Researcher: The target is a SipL SPOCS domain-containing protein from Eubacteriales.

Target sequence: MEVNFKKMNCKLSCFEEMPPLEYFKQLNIYQNLHINSKNLDISNIENTSPNVEVYSTKIIDSKVTESIKGTSLEGQHLSGKNLIIVGNTNMSLILECTSKGKKSKNIKKREIINFNMPFSTFIVIPDDICKTKTIDLRYLIEDITIAKVSKNQVLVSLTMLIQYID

Starting minibinder: SREELERFLAEVMNAYGERLSRRMRREARDAVEEIAEIIDALGNASLVFAYAEIDDDGNLRLYFFIENGGEVTLYVYKIKR

A model of the two together, with the target as the first chain:
């Protein structure tokens, strides 16, 4: 879900070596990109390193309760403070393409496509956090997978770990 | 709002639709409709945040944070594989 956000009091840094052990969430973000070029055959796809931004954070105190129908007891550990995080991941694909020129000549071309993958999630955080505290977040890009689905479609899959630092 | 909930359901189908059976898709729609009914019944409630994920067992989990009267209630649905 997207929410209109203003810049928030948040610090974001990339993980260097160790995966987070608490107050974290693993995100899987998928984007299907349509490549609007009917004369190009894609032979290779590379990507840039993602640029991750957090636009907004919000601390919500909540209690888990039953819905009118379909109750789940597995959510009881989610009562308390939850940190909602809204952000974006920007990256580019570098496409190597071959197209037929005049008289069946092959023309090699590189195309660069910049795109965004917005994301949102929530993380359980400690109950004793002051609302005015600067939120300190770290992230780690665990995997990027790019697959040509059809002549005009490329699927991008990104796995990211995001952690609240207490 | 029903528009926000329908947008959320569309995002879930775009993100996870290939991993969901027809039954799971129907149950996700039923959950969204139940939440819409809850919001309507409360009168002054609003959706603060909705989130979906697939757990390790392949179940679809839906989370709805609903604010009413300054209090937030989290509704959790587990749709089994």
């Amino acid at each position: 879900m997207e929410v209109n956000f203003k810049k928030m009091n948040c610090k974001l840094s990339c993980f260097e070596e160790m995966p987070p052990l608490e107050y974290f969430k693993q995100l899987n973000i998928y984007q299907n990109l349509h490549i609007n070029s009917k004369n190009l055959d894609i032979s290779n796809i590379e990507n840039t390193s993602p640029n991750v931004e957090v636009y907004s954070t919000k601390i919500i105190d909540s209690k888990v309760t039953e819905s009118i129908k379909g109750t789940s007891l597995e959510g009881q550990h989610l009562s308390g403070k939850n940190l909602i995080i809204v952000g974006n991941t920007n990256m580019s694909l570098i496409l190597e393409c071959t197209s037929k020129g005049k008289k069946s000549k092959n023309i090699k071309k590189r195309e660069i496509i910049n795109f965004n993958m917005p994301f949102s999630t929530f993380i359980v955080i400690p109950d004793d956090i002051c609302k005015t505290k600067t939120i300190d977040l770290r992230y780690l890009i665990e995997d990027i997978t790019i697959a040509k689905v059809s002549k005009n479609q490329v699927l991008v899959s990104l796995t990211m770990l995001i952690q609240y630092i207490d | 709002s029903r528009e926000e909930l329908e947008r959320f359901l569309a995002e879930v189908m775009n993100a996870y639709g290939e991993r969901l059976s027809r039954r799971m898709r129907r149950e996700a729609r039923d959950a969204v409709e139940e939440i819409a009914e809850i919001i309507d019944a409360l009168g002054n409630a609003s959706l603060v945040f909705a989130y979906a994920e697939i757990d390790d067992d392949g179940n679809l989990r839906l989370y709805f944070f609903i604010e009413n009267g300054g209090e937030v209630t989290l509704y959790v649905y587990k749709i089994k594989r």

Modeller: All structures and binding effects here are computed predictions, not experimental measurements.

Researcher: What happens with phenylalanine in place of the binder's Leu74?

Modeller: The modelled interaction gets weaker. Leu74, in the third strand, forms backbone hydrogen bonds with the target's Lys63 and Thr65 and rests against its Val64 and Leu78. Phenylalanine additionally reaches the target's Phe122 but loses the Thr65 bond, suggesting that the larger ring disturbs strand pairing.

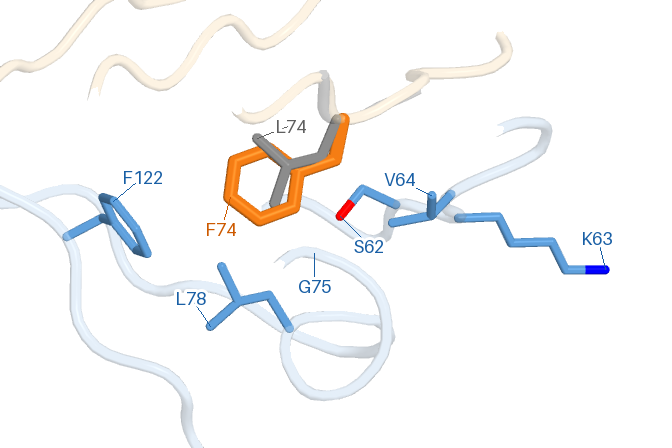
Phenylalanine in place of Leu74 near Lys63, Val64, Leu78 and Phe122, with the old side chain gray, the new one orange and target residues blue. Dashes in these pictures mark polar contacts in a single prediction; the text goes by what most predictions agree on, which may be fewer bonds.

Researcher: How about tryptophan in place of Glu34, glutamine in place of Val72 and lysine in place of Tyr75?

Modeller: Together they are predicted to diminish binding sharply. In the parent sequence, helical Glu34 hydrogen-bonds to the target's backbone at Ile68 and Lys69, while Val72 meets its Ile60 and Ser62, and Tyr75 its Thr65 and Ser67. The variant has no reliable placement, so the cause stays unclear.

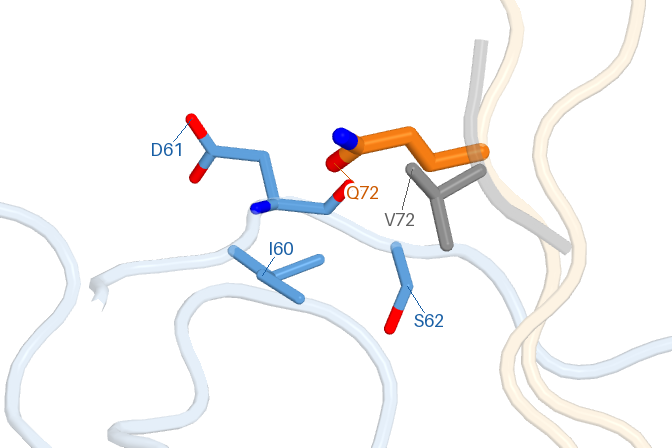
Glutamine in place of Val72, overlaid on the parent's pose near target Ile60, Asp61 and Ser62.

Researcher: And lysine in place of Glu4, serine in place of Phe65 and alanine in place of Thr73?

Modeller: That is computed to be highly unfavorable, and the binding arrangement becomes uncertain. Glu4 only grazes the target, and Thr73 touches target Thr65. The second strand's Phe65 covers target Ser62, Asn82 and Phe122, so losing its ring is a plausible, though unisolated, cause.

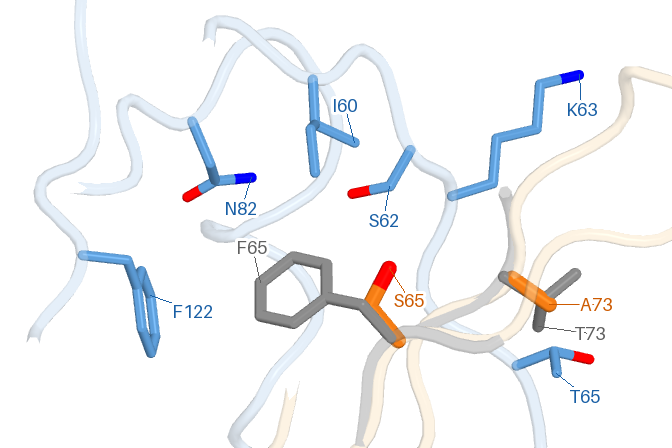
Serine in place of Phe65 and alanine in place of Thr73, overlaid on the parent's pose near target Ser62, Thr65, Asn82 and Phe122.

Researcher: What about valine in place of Leu47, glycine in place of Ala50 and aspartate in place of Glu53?

Modeller: Binding is predicted to diminish. These first-strand positions all end up without lasting target contacts. Leu47 and Ala50 merely brushed target Met1, but Glu53 formed a salt bridge with target Lys25, which the shorter aspartate may not reach. Glycine could also loosen the strand.

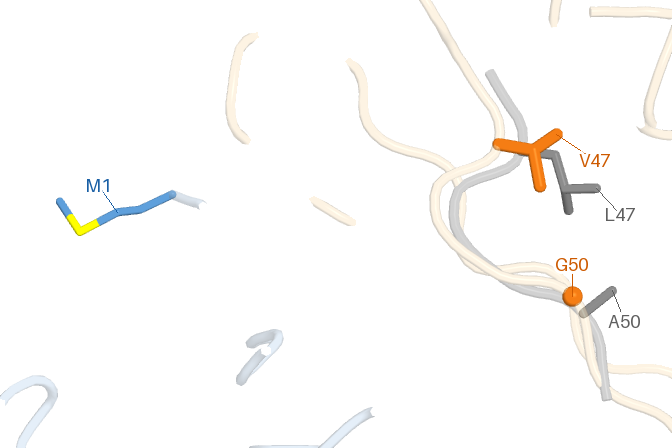
Valine in place of Leu47 and glycine in place of Ala50, with target Met1.

Researcher: What does threonine in place of Val72 do?

Modeller: It is predicted to boost binding, and this variant becomes the parent sequence. Threonine keeps valine's branched, strand-friendly shape, its contacts with target Ile60 and Ser62, and its backbone bond to Lys63. The binder shifts, bringing its Glu53 and Asp55 against target Leu73 while its Glu34 lets go of Ile68. The gain may come from that repositioning, since the local contacts are unchanged.

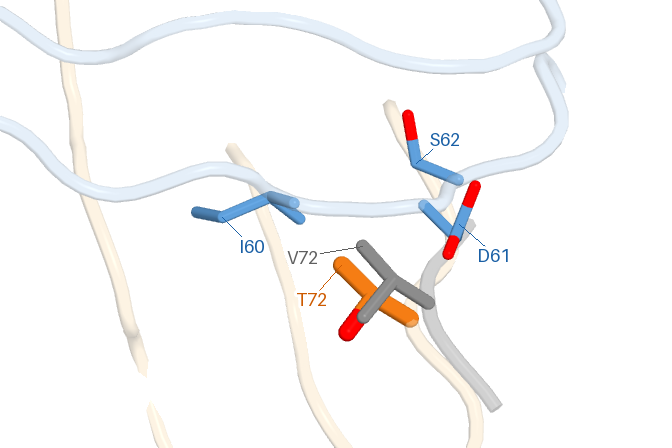
Threonine in place of Val72 beside target Ile60, Asp61 and Ser62.

Researcher: And glutamine in place of Leu47?

Modeller: The modelled interaction gets much weaker. Leu47 hardly touches target Met1, and glutamine finds no stable partner. However, the binder moves, separating its Val48 from target Ile60 and its Glu53 from target Leu73. Leucine may support the binder's own fold.

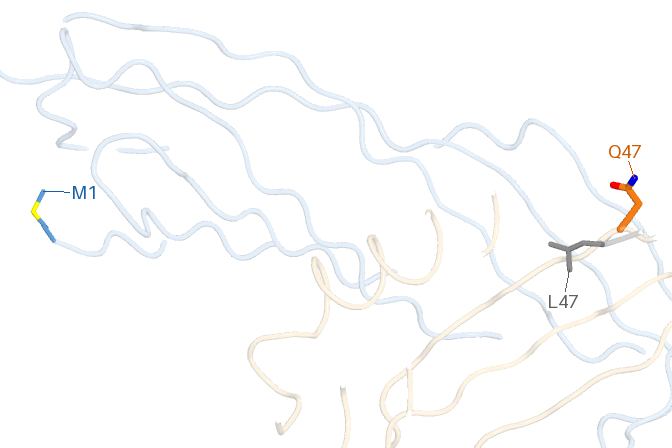
Glutamine in place of Leu47, with target Met1.

Researcher: How does tyrosine in place of Glu11 fare?

Modeller: It is computed to be unfavorable. Neither side chain at this first-helix position consistently touches the target, so contacts don't explain the loss.

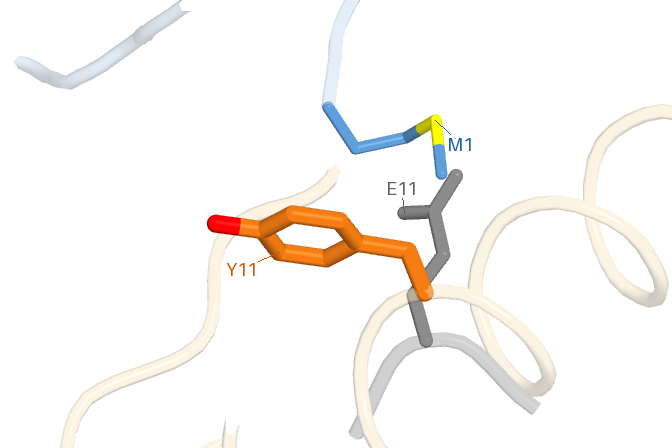
Tyrosine in place of Glu11, with target Met1.

Researcher: Suppose we have aspartate in place of Glu4, leucine in place of Glu53 and isoleucine in place of Leu74?

Modeller: Predicted binding diminishes greatly. The pose changes, position 4 leaves target Met1, and position 53 loses both the Lys25 salt bridge and the Leu73 contact. Isoleucine preserves the backbone pairing but touches target Ser62 instead of Leu78. Any of these could contribute.

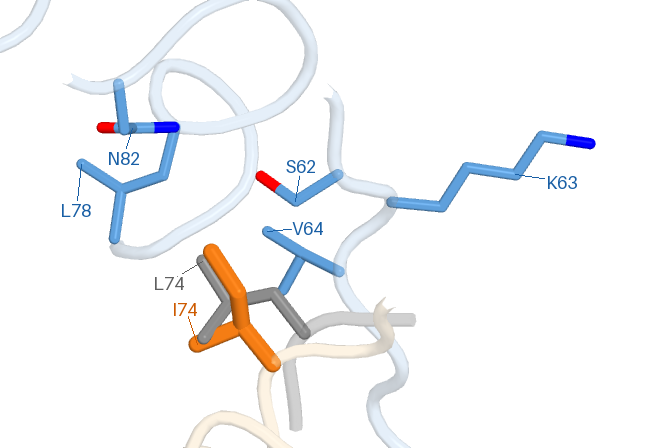
Isoleucine in place of Leu74 near target Ser62, Lys63, Val64 and Leu78.

Researcher: What about lysine in place of Tyr51, threonine in place of Arg61 and phenylalanine in place of Tyr75?

Modeller: The modelled interaction becomes far weaker, with the binder displaced. Tyr51 lies across target Ser120, Thr121 and Phe122 and hydrogen-bonds to Thr121. Lysine keeps the Phe122 contact and bonds to Ser120's backbone, but loses Thr121. Threonine, perhaps too short, gives up Arg61's bond to the target's Thr71 backbone and its contact with Leu73. Phenylalanine still meets target Thr65.

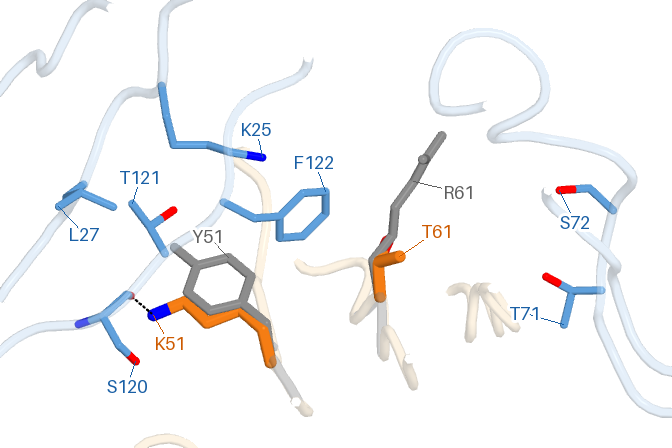
Lysine in place of Tyr51 and threonine in place of Arg61 near target Thr71, Ser120, Thr121 and Phe122.

Researcher: And methionine in place of Phe49, threonine in place of Tyr51 and glutamine in place of Thr73?

Modeller: This set is computed to be unfavorable. Methionine retains Phe49's contacts with target Ile84 and Ser120 through Phe122, though not Val3, and glutamine adds a hydrogen bond to target Thr65. Threonine loses Thr121, and the binder shifts. Flat rings may cover this patch better.

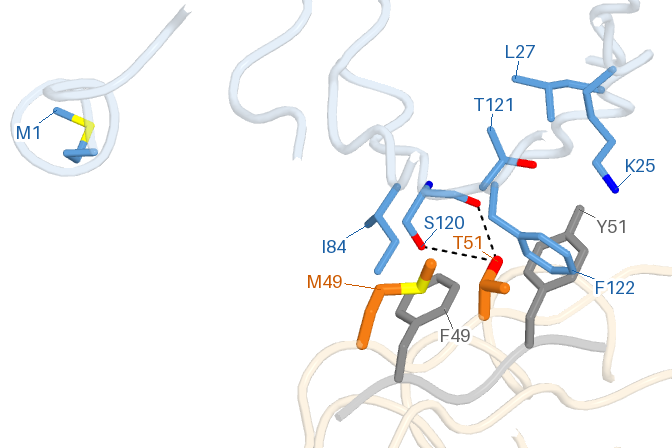
Methionine in place of Phe49 and threonine in place of Tyr51 near target Ile84, Ser120, Thr121 and Phe122.

Researcher: What follows from leucine in place of Glu11, arginine in place of Tyr51 and proline in place of Leu74?

Modeller: A steep drop in predicted binding, with no dependable pose. Proline lacks the amide hydrogen used in strand pairing, so it probably disrupts Leu74's backbone bonding along target Lys63 and Thr65. Tyr51's ring also disappears from beside target Phe122, so the effects can't be separated.

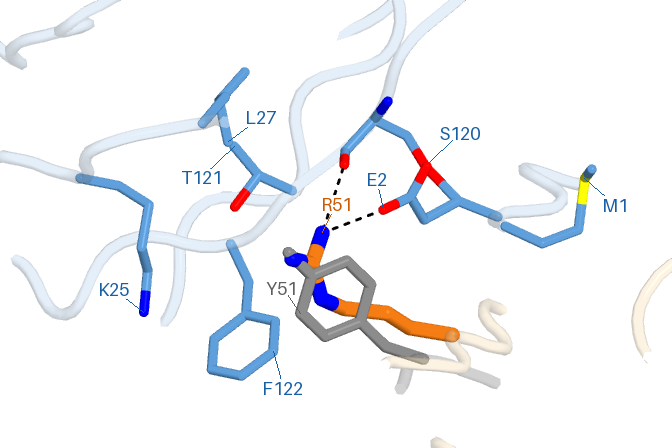
Arginine in place of Tyr51 near target Ser120, Thr121 and Phe122.

Researcher: How about tryptophan in place of Glu4, tyrosine in place of Glu53 and phenylalanine in place of Arg61?

Modeller: They are computed to be strongly unfavorable. The binder moves, tryptophan and tyrosine find no lasting partners, and phenylalanine only skims target Glu74 and Gln76. The salt bridge to target Lys25 and the bond to its Thr71 vanish, suggesting this region suits flexible, charged side chains.

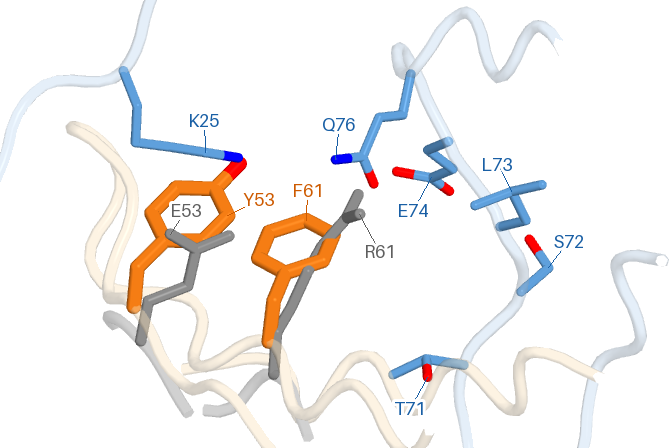
Phenylalanine in place of Arg61 and tyrosine in place of Glu53 near target Lys25, Thr71, Leu73 and Glu74.

Researcher: And serine in place of Ala10?

Modeller: Predicted binding is essentially unchanged, so the parent sequence stays. Neither small residue at this first-helix position engages the target.

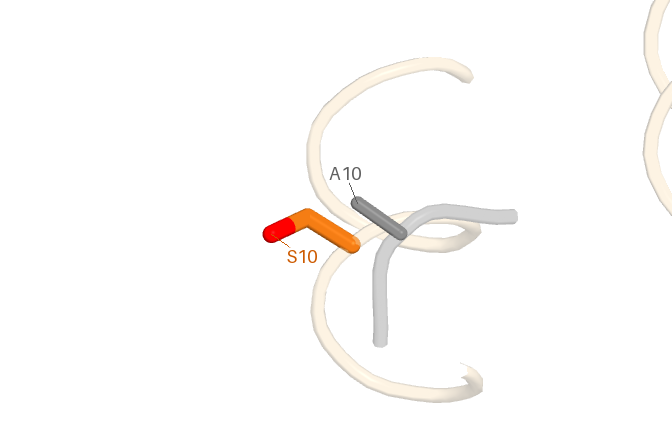
Serine in place of Ala10, with no target residue close enough to draw.

Researcher: What about phenylalanine in place of Glu18, valine in place of Ile66 and glutamate in place of Lys78?

Modeller: The modelled interaction gets stronger, and all three substitutions enter the parent sequence. Glu18 had no regular partner, whereas phenylalanine meets target Tyr30, as the binder's Tyr16 now does too. Binder positions 66 and 78 lack steady target contacts before and after. The aromatic cluster is a likely explanation, but no variant isolates it.

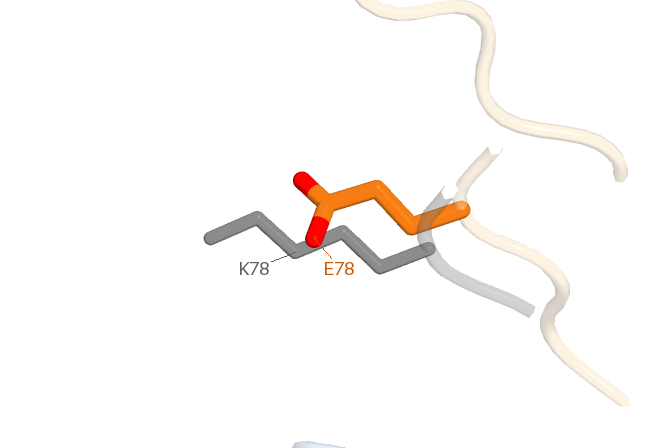
Glutamate in place of Lys78, with no target residue close enough to draw.

Researcher: And lysine in place of Phe18, tyrosine in place of Phe49 and leucine in place of Phe65?

Modeller: These are predicted to diminish binding severely, leaving no trustworthy placement. Lysine removes the ring facing target Tyr30, while the other substitutions add a hydroxyl and remove a ring beside target Phe122. Which matters most is unresolved.

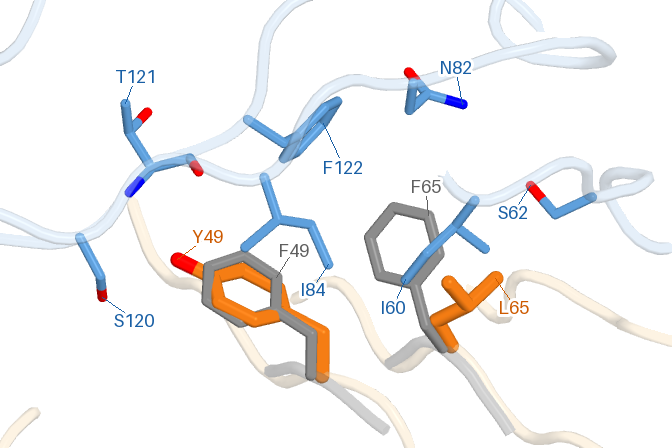
Tyrosine in place of Phe49 and leucine in place of Phe65, overlaid on the parent's pose near target Ser62, Ile84 and Phe122.

Researcher: What does alanine in place of Asp55 do?

Modeller: The modelled interaction gets much weaker. Asp55 rests against target Leu73, and alanine does not. The binder's Glu53 also leaves Leu73, while its Arg61 trades the bond to target Thr71 for a salt bridge with Glu74. Aspartate may therefore organize these neighbors.

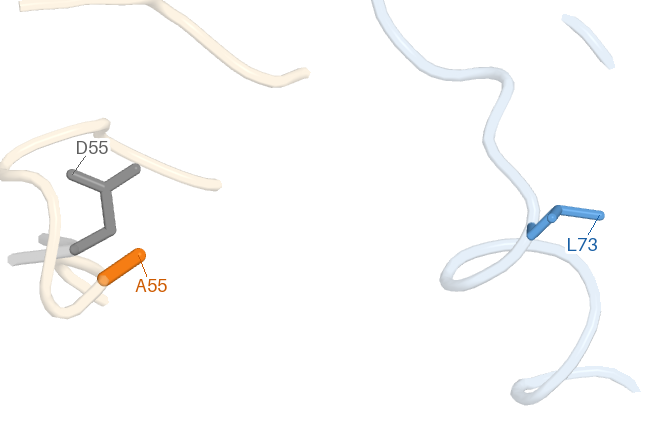
Alanine in place of Asp55, with target Leu73.

Researcher: And asparagine in place of Thr73?

Modeller: It is computed to be roughly neutral and is not carried forward. Both small polar side chains touch target Thr65.

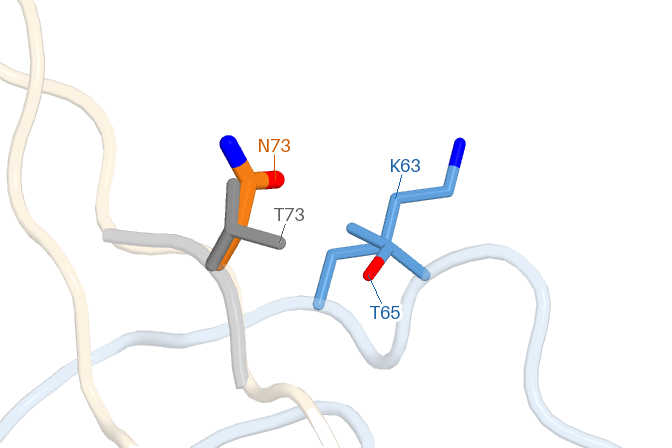
Asparagine in place of Thr73 near target Lys63 and Thr65.

Researcher: Which design comes out best?

Modeller: The one with threonine in place of Val72, phenylalanine in place of Glu18, valine in place of Ile66 and glutamate in place of Lys78. Its interface is confidently modelled, and it is predicted to bind far more strongly than the start.

Final sequence: SREELERFLAEVMNAYGFRLSRRMRREARDAVEEIAEIIDALGNASLVFAYAEIDDDGNLRLYFFVENGGETTLYVYEIKR

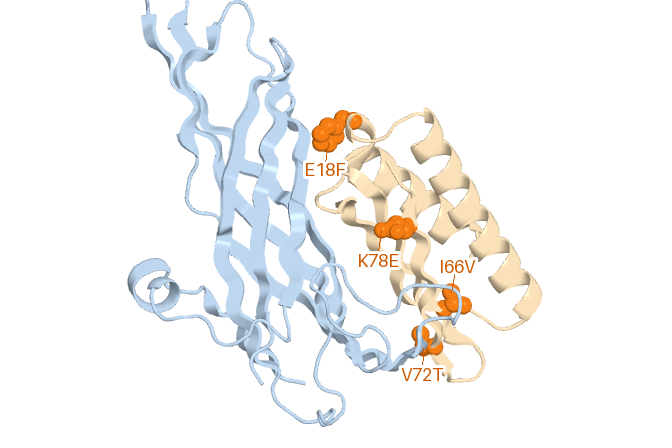
The final complex, with the target pale blue, the binder pale orange and side chains that differ from the start as orange spheres.

Researcher: What does this target want from a binder?

Modeller: The predictions favor a strand paired with the target's Lys63 and Thr65, carrying threonine at binder position 72 and leucine at 74. They favor an aromatic face of Phe49, Tyr51, Tyr63 and Phe65 around target Phe122, and probably Phe18 against target Tyr30, although none of these rings is tested alone. The binder's charged Glu53, Asp55 and Arg61 suit target Leu73 and its surroundings, with Glu53 reaching target Lys25.

They argue against phenylalanine, and probably proline, at binder position 74, against stripping the aromatic face, and against shortening Asp55. Even Leu47 and Glu11, with little or no target contact, appear best kept, whereas Ala10 and Thr73 tolerate small polar replacements.